# Side-chain changes in a minibinder for a Nocardia TetR/AcrR regulator

The target, a TetR/AcrR family transcriptional regulator from Nocardia: MPKVQGATAKRRYAKRLSPADRREQLLDTALSIVADSGFTAVSIAAVAERSEVTRPVVYDLFGSRDDILRELIDRESARMRAAVERSLAAVSTETTVAEAVSVGLGEFLAEVRSMPATWRLVYFPIDGVPPLLRERVGRARDELRTPLRHLFADWLSEHPAAAAEVDPDVLVQLLQGVIQTLARLVLDDPERYDSERVLALIAPLLTGPS

The starting minibinder, 68 residues long: SDEDVEELAEFLGFFDDLLAKIGFLILVYMATKDREDGMTDDDLRRLLRDPERFIDEWMDRFRERFRR

Backbone model:
């Protein structure tokens, strides 16, 4: 039995999406496009197509491609900052630097696993990175330097043999390199490198020989 | 798999891999230096003086320890 199709009309869509929920859906779509193909692939048309909505729906919420990118960067930057704050909060409850670094690293890697597309913006090369994102990531790294430097400076003040060899700025730089390596490992193969496996790889090194 | 190993090697690159190993071993030193079986101040100096050699030797000792 043939049907007269309205298929050339508006796409079927969930009627219950509020404007706020639709905005989040479209930003999630934009983020997935960035993760797959870089920032240069983001457009009103690409977001509409992948979200299975019309271009007017996207225009109703964002005035331009630049507005989509700005709102995406703002949201992702806020997510990154919140994750860092939660990880630093976990550090403040520990008694030694080694314990603080281990707990903070574990918490941070769990955050990375929970938002993989977000953290790929930081740790992987992506085509067409907007200057705004580069500025936001750089500012966040600079803001983290001070508390980490104080943590290491306090430890070094009690360990003169180590203080003769390294300084707090060097330790902060090295920690950031370790974090980047581990984050990339978790992001590149999350099925192979889940939180339990990553901790199993690093825990014996952090706890030393037993 | 063999593909995973090759991808990891390419991804880490020589320079980034070395710095990550140095950073991680310094964290191990910080965590263990006050323990009898831990890294020593001499280990720290050797790591910083000739990191590639120290890392190779340390990794060999480490792998032997975890072979049960």
């Amino acid at each position: 039995m043939p049907k007269v199709q309205g298929a050339t009309a508006k796409r079927r869509y969930a009627k219950r999406l509020s404007p706020a929920d639709r905005r989040e859906q479209l930003l999630d779509t934009a983020l997935s496009i960035v993760a797959d193909s870089g920032f240069t692939a983001v457009s009103i048309a690409a977001v509409a197509e992948r979200s299975e909505v019309t271009r007017p729906v996207v225009y109703d919420l964002f005035g331009s491609r630049d507005d989509i990118l700005r709102e995406l960067i703002d949201r992702e930057s806020a997510r990154m900052r919140a994750a860092v704050e939660r990880s630093l909060a976990a550090v403040s409850t520990e008694t030694t630097v080694a314990e603080a670094v281990s707990v903070g690293l574990g918490e941070f890697l769990a955050e990375v696993r929970s938002m993989p597309a977000t953290w790929r913006l930081v740790y992987f090369p992506i085509d067409g990175v907007p200057p705004l994102l580069r500025e936001r990531v750089g500012r966040a790294r600079d803001e983290l330097r001070t508390p980490l430097r104080h943590l290491f400076a306090d430890w070094l003040s009690e360990h003169p043999a180590a203080a003769a060899e390294v300084d707090p700025d060097v330790l902060v730089q090295l920690l950031q390199g370790v974090i980047q390596t581990l984050a990339r490992l978790v992001l590149d193969d999350p099925e192979r490198y889940d939180s339990e496996r990553v901790l199993a790889l690093i825990a014996p090194l952090l706890t030393g020989p037993s | 798999s063999d593909e995973d190993v090759e991808e990891l090697a390419e991804f880490l690159g020589f320079f980034d891999d070395l710095l990550a190993k140095i950073g991680f071993l310094i964290l191990v030193y910080m965590a263990t230096k006050d323990r009898e079986d831990g890294m020593t101040d001499d280990d720290l100096r050797r790591l910083l003086r000739d990191p590639e050699r120290f890392i190779d030797e340390w990794m060999d000792r480490f792998r032997e320890r975890f072979r049960r």

## The site

The site is largely helical and nonpolar. On binder helix 2, F24 rests against target V178, I202 and L205, while L27 meets target V101 and V178. Binder helix 3 lies along target A161, A162 and E165, and helix 4 reaches the target loop at P209.

Every structure here, and every gain, loss or neutral effect, is a computational estimate rather than a measurement. Each candidate makes one change to the reference, meaning the best design so far.

## The periphery and the patch around target W155

Where does the D4→Y candidate land relative to the reference? Far below it, by prediction. D4, on binder helix 1, has no stable contact with the target, and with tyrosine there the binder cannot be placed with confidence. The contacts do not explain the drop. The starting design remains the reference.

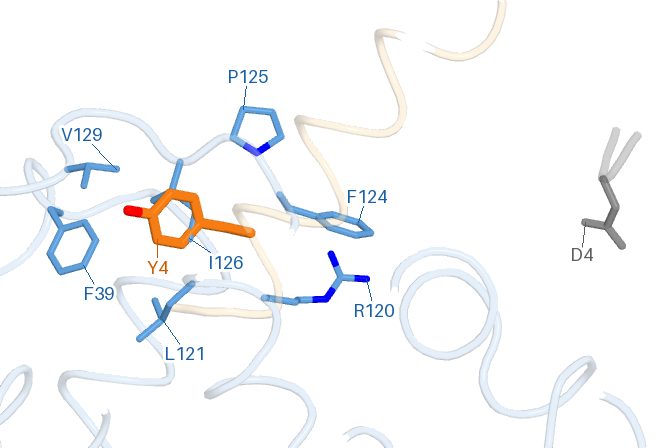
D4→Y is overlaid on the earlier design's pose, with the old side chain in gray, the new one in orange, and target residues including F39, R120 and F124 in blue. Throughout, dashed lines are the polar contacts of just the one model drawn; the text goes by what most predictions agree on, which may be fewer bonds.

Hypothetically, would M30→Y make the binder worse or better? Much worse, the prediction says. M30, on binder helix 2, nestles against target V97, F152 and W155, whereas the tyrosine candidate has no reliable bound arrangement. A flexible methionine may fit where a rigid ring with a polar hydroxyl cannot. M30 stays.

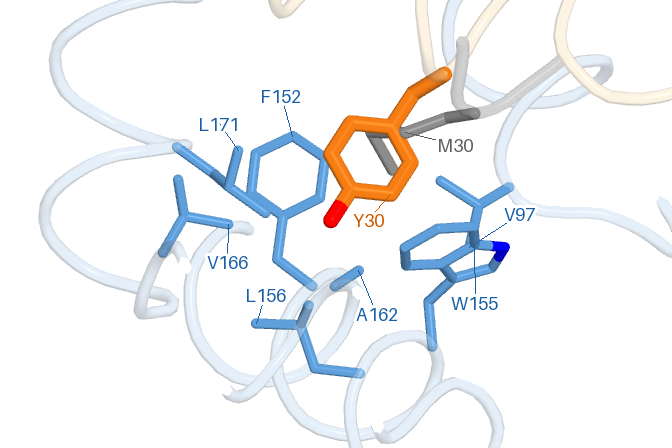
M30→Y is overlaid on the earlier pose, among target residues including V97, F152 and W155.

Does R45→E leave binding intact? No, it impairs predicted binding. R45, on binder helix 3, lies against target E165, and after the change the binder's placement is uncertain. Repulsion between two glutamates is a plausible cause, and R45 is kept.

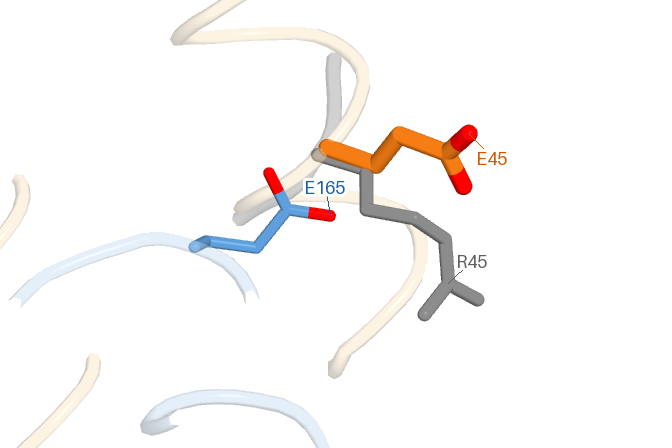
R45→E is shown with target E165.

What impact does R65→Q have on binding strength? Computed strength is essentially unaffected. From binder helix 4, arginine and glutamine both lean on target P209, which suggests that this contact needs no positive charge. The reference keeps R65.

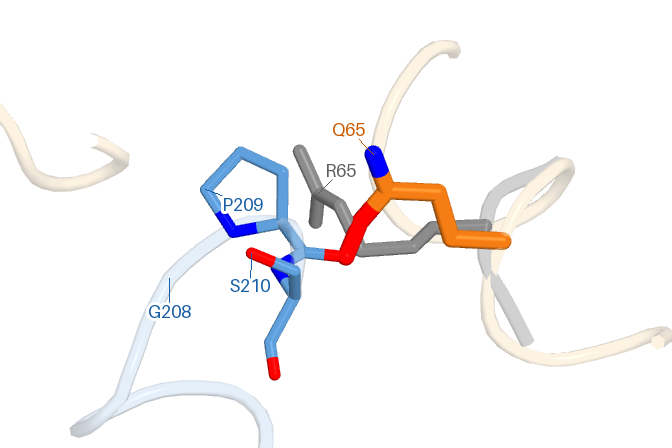
R65→Q is shown with target G208, P209 and S210.

## Binder helix 2 and the rim of the site

Where does L19→G place the binder relative to the reference? Above it, in the prediction. Position 19, on binder helix 2, only grazes target L174 with either residue. The differences lie elsewhere: binder F15 gains contact with target V178 and L182, binder I26 meets target L171, and binder M30 loses target V97.

Glycine usually destabilizes a helix, but here its small size and flexible backbone may let the neighboring segment settle onto the target. This candidate becomes the reference.

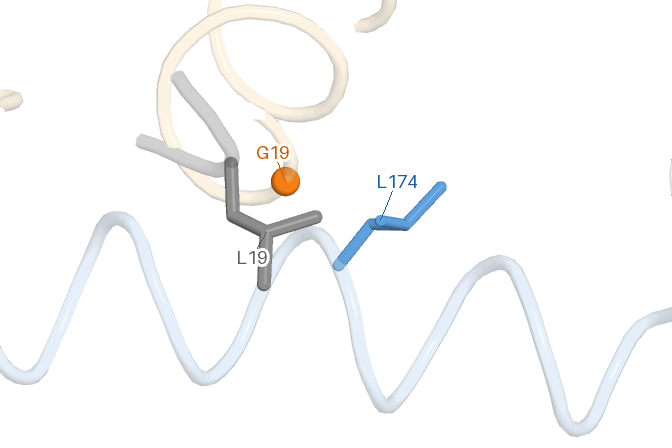
L19→G is shown with target L174.

Would D41→W make binding worse or better? Far worse, as modelled. D41, on binder helix 3, sits against target A161, and with tryptophan no dependable complex emerges. The large indole ring may be too bulky for this spot. The change is dropped.

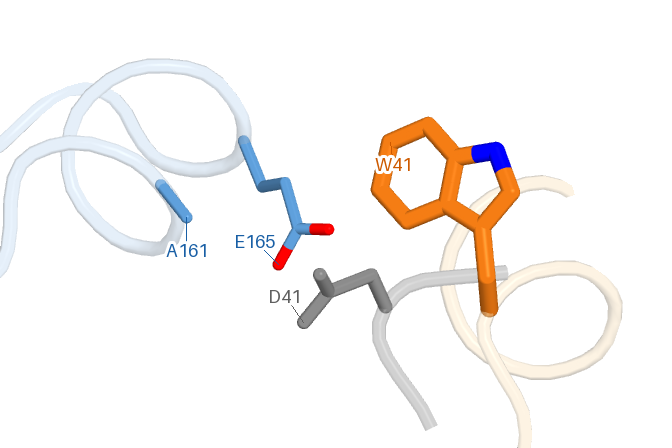
D41→W is shown with target A161 and E165.

Does D41→L leave binding intact? Yes, predicted binding is essentially untouched. Leucine keeps the contact with target A161, although binder Y29 loses target A162. Taken with the tryptophan result, this suggests that size matters more than charge at position 41. The reference retains D41.

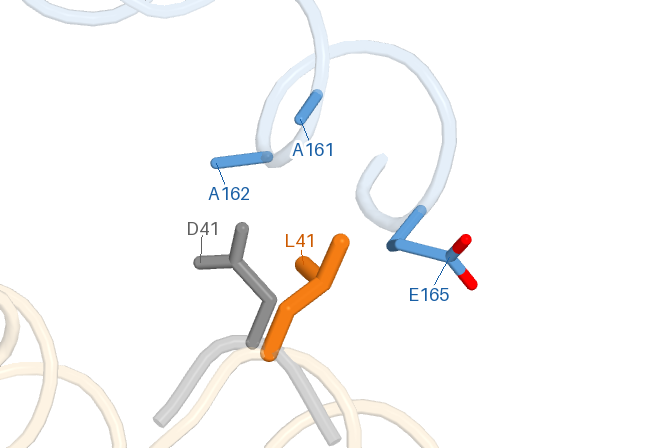
D41→L is shown with target A161, A162 and E165.

How does D37→N affect binding strength? It is expected to stay about the same. D37, in the loop between binder helices 2 and 3, makes no lasting target contact, and asparagine merely brushes target P209. The charge seems to matter little this far out, and D37 stays.

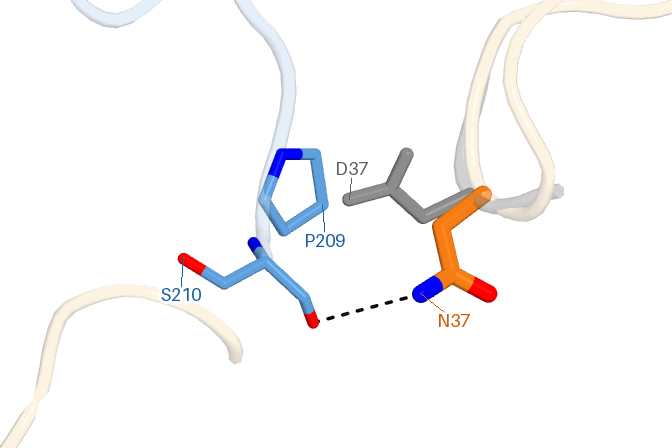
D37→N is shown with target P209 and S210.

## Binder helix 1

With G19 in place, where does D4→Y land relative to the reference? It is predicted to land above it. The aspartate has no steady partner, but Y4 packs against target L201 and P204 and forms a hydrogen bond to the L201 backbone. Binder L8 also gains contact with target L201, and binder F66 with target L205.

Tyrosine suits such a surface, offering a ring for nonpolar side chains and a hydroxyl for exposed backbone. The same change fares far worse in the starting design, so its value depends on G19, perhaps because glycine lets helix 1 reach this patch. The new reference carries both changes.

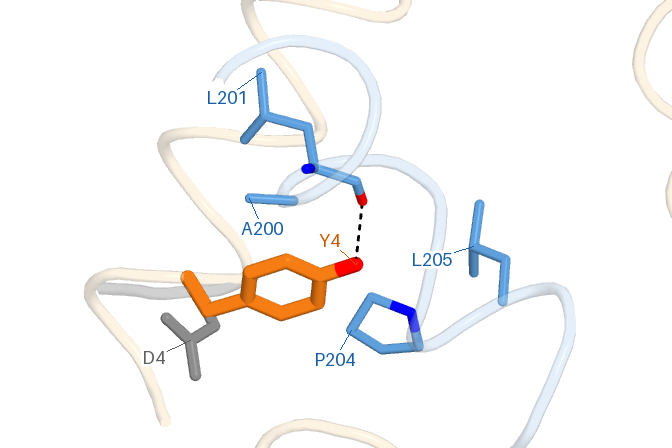
D4→Y is shown with target A200, L201, P204 and L205.

Would L8→F make the binder worse or better at holding the target? Better, by prediction. On binder helix 1, L8 touches target L201 and L205, while F8 keeps only L205. Binder E7, F24 and A31 also lose their respective contacts with target L201, V178 and L206.

The larger ring may fill the space beside L205 more snugly, but the contacts alone do not account for the gain. F8 joins Y4 and G19 in the reference.

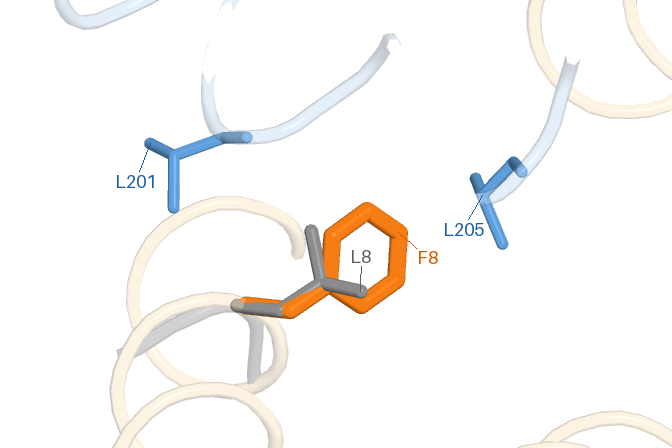
L8→F is shown with target L201 and L205.

## The binder's central loop and helix 3

Does R35→E leave binding intact? No, it severely impairs modelled binding. From the binder loop, R35 forms a hydrogen bond to the backbone of target L206 and rests on target T207. Glutamate holds neither contact, probably because it is shorter and its side chain cannot donate a hydrogen bond to a backbone carbonyl. R35 is retained.

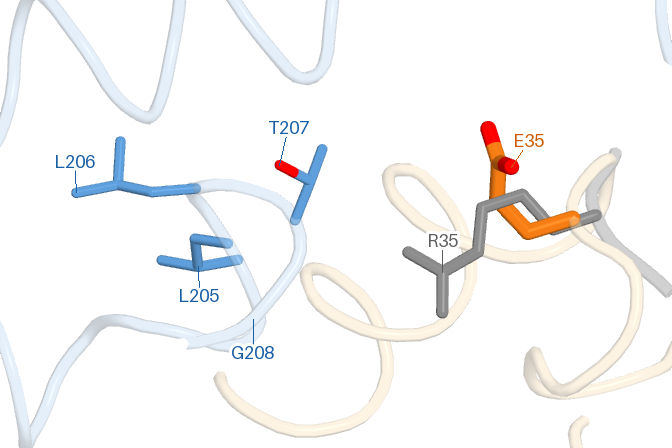
R35→E is shown with target L205, L206, T207 and G208.

What does L48→R do to binding strength? Predicted strength is about the same. L48, on binder helix 3, lies against target E165 and V166. Arginine gives up V166 but stays against E165, adding a salt bridge and a hydrogen bond to its backbone. These polar bonds may only offset the lost packing and the cost of shedding water. L48 stays.

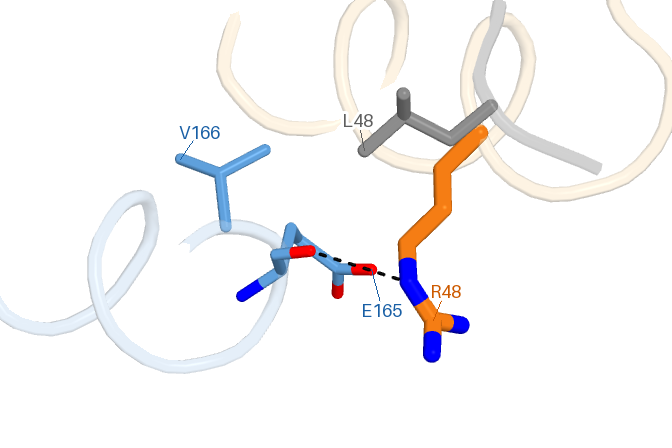
L48→R is shown with target E165 and V166.

Where does the K33→D candidate stand against the reference? On par, as computed. K33, in the binder loop, stretches along target W155 and H159, which the shorter aspartate scarcely reaches. That packing apparently contributes little, since even a charge reversal is tolerated. The reference keeps K33.

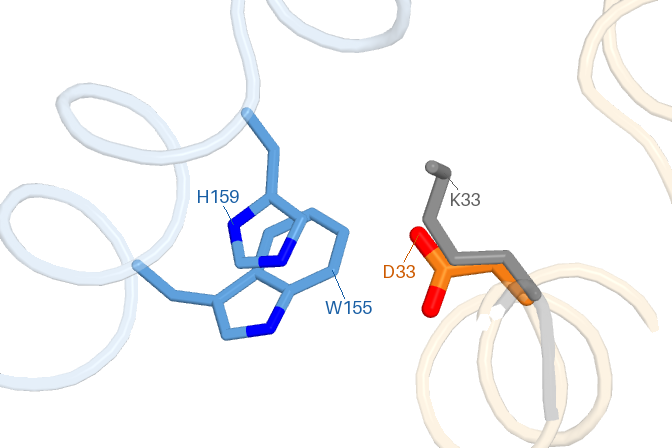
K33→D is shown with target W155 and H159.

## The nonpolar faces of binder helices 4 and 2

Hypothetically, would W58→G make binding worse or better? Far worse, according to the prediction. W58, on binder helix 4, presses against target L205. Glycine has no stable target contact, and binder T32 also loses target L206. Removing the indole probably leaves a gap, and glycine may loosen the helix as well. W58 remains.

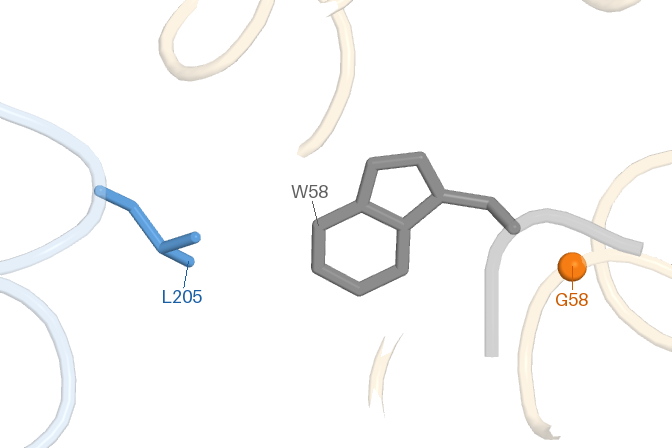
W58→G is shown with target L205.

Does F66→L leave binding intact? No, binding is expected to weaken. F66, on binder helix 4, spans target P204, L205, G208 and P209, and leucine holds none of them steadily. Elsewhere, binder F24 and A31 regain target V178 and L206 respectively, while binder Y29 loses target W155. This patch appears to need the reach and flat face of a ring, and F66 stays.

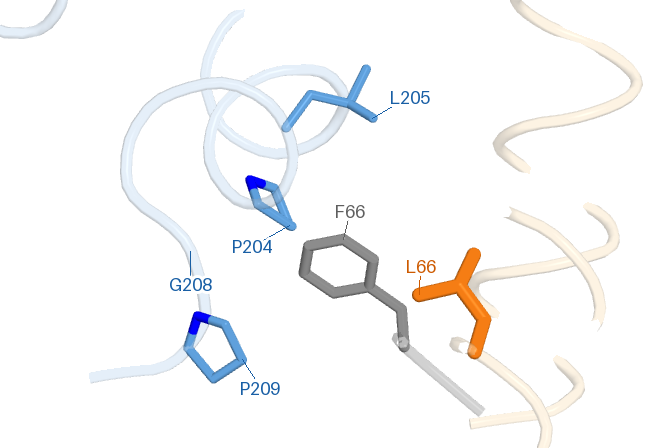
F66→L is shown with target P204, L205, G208 and P209.

What is the impact of I26→V on binding strength? Modelled strength is essentially unaffected. On binder helix 2, both residues just skim target L171 and L174. With valine, binder I22 gains target L174 and binder M30 gains target L171, so the neighbors may compensate for the shorter side chain. I26 is kept.

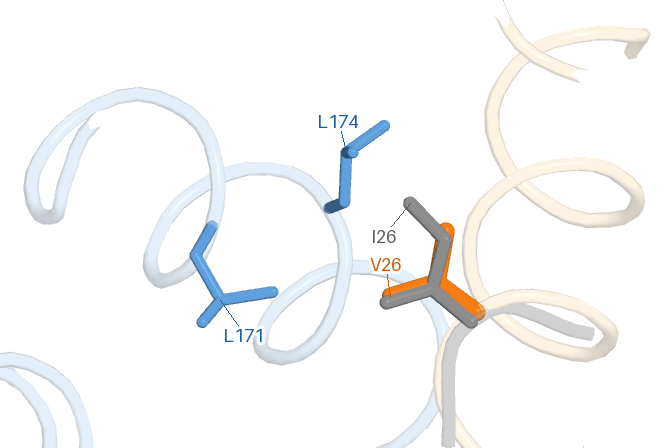
I26→V is shown with target L171 and L174.

## The whole interface

The best design combines L19→G, D4→Y and L8→F, and it ranks far above the start, with a confidently predicted interface.

Its sequence: SDEYVEEFAEFLGFFDDLGAKIGFLILVYMATKDREDGMTDDDLRRLLRDPERFIDEWMDRFRERFRR

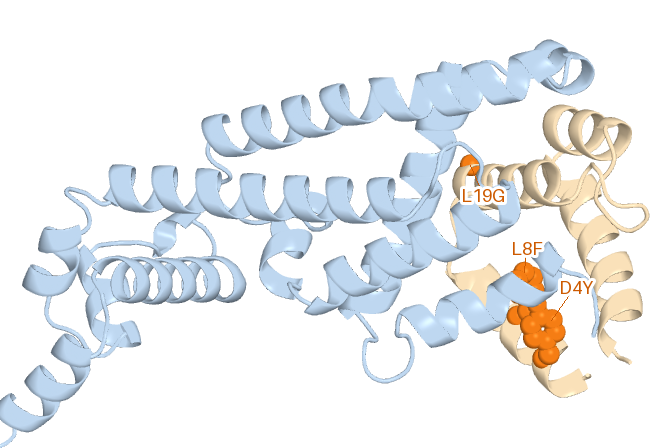
The final complex shows the target in pale blue and the binder in pale orange, with side chains that differ from the start as orange spheres.

The predictions favor aromatic side chains around the target stretch from L201 to P209, supplied by binder Y4, F8, W58 and F66. Y4 helps only with the tiny glycine at binder position 19. Binder F11, F14, F15, F24 and L27 cover more nonpolar surface, although no candidate tests them.

They also favor a flexible methionine at binder position 30 against target F152 and W155, a long hydrogen-bond donor at 35 for the target backbone, and arginine over glutamate at 45 beside target E165. Binder positions 26, 33, 37, 48 and 65 tolerate the changes tried, and 41 accepts leucine. The binder changes to avoid are bulky rings at 30 and 41, negative charge at 35 and 45, and smaller side chains at 58 and 66.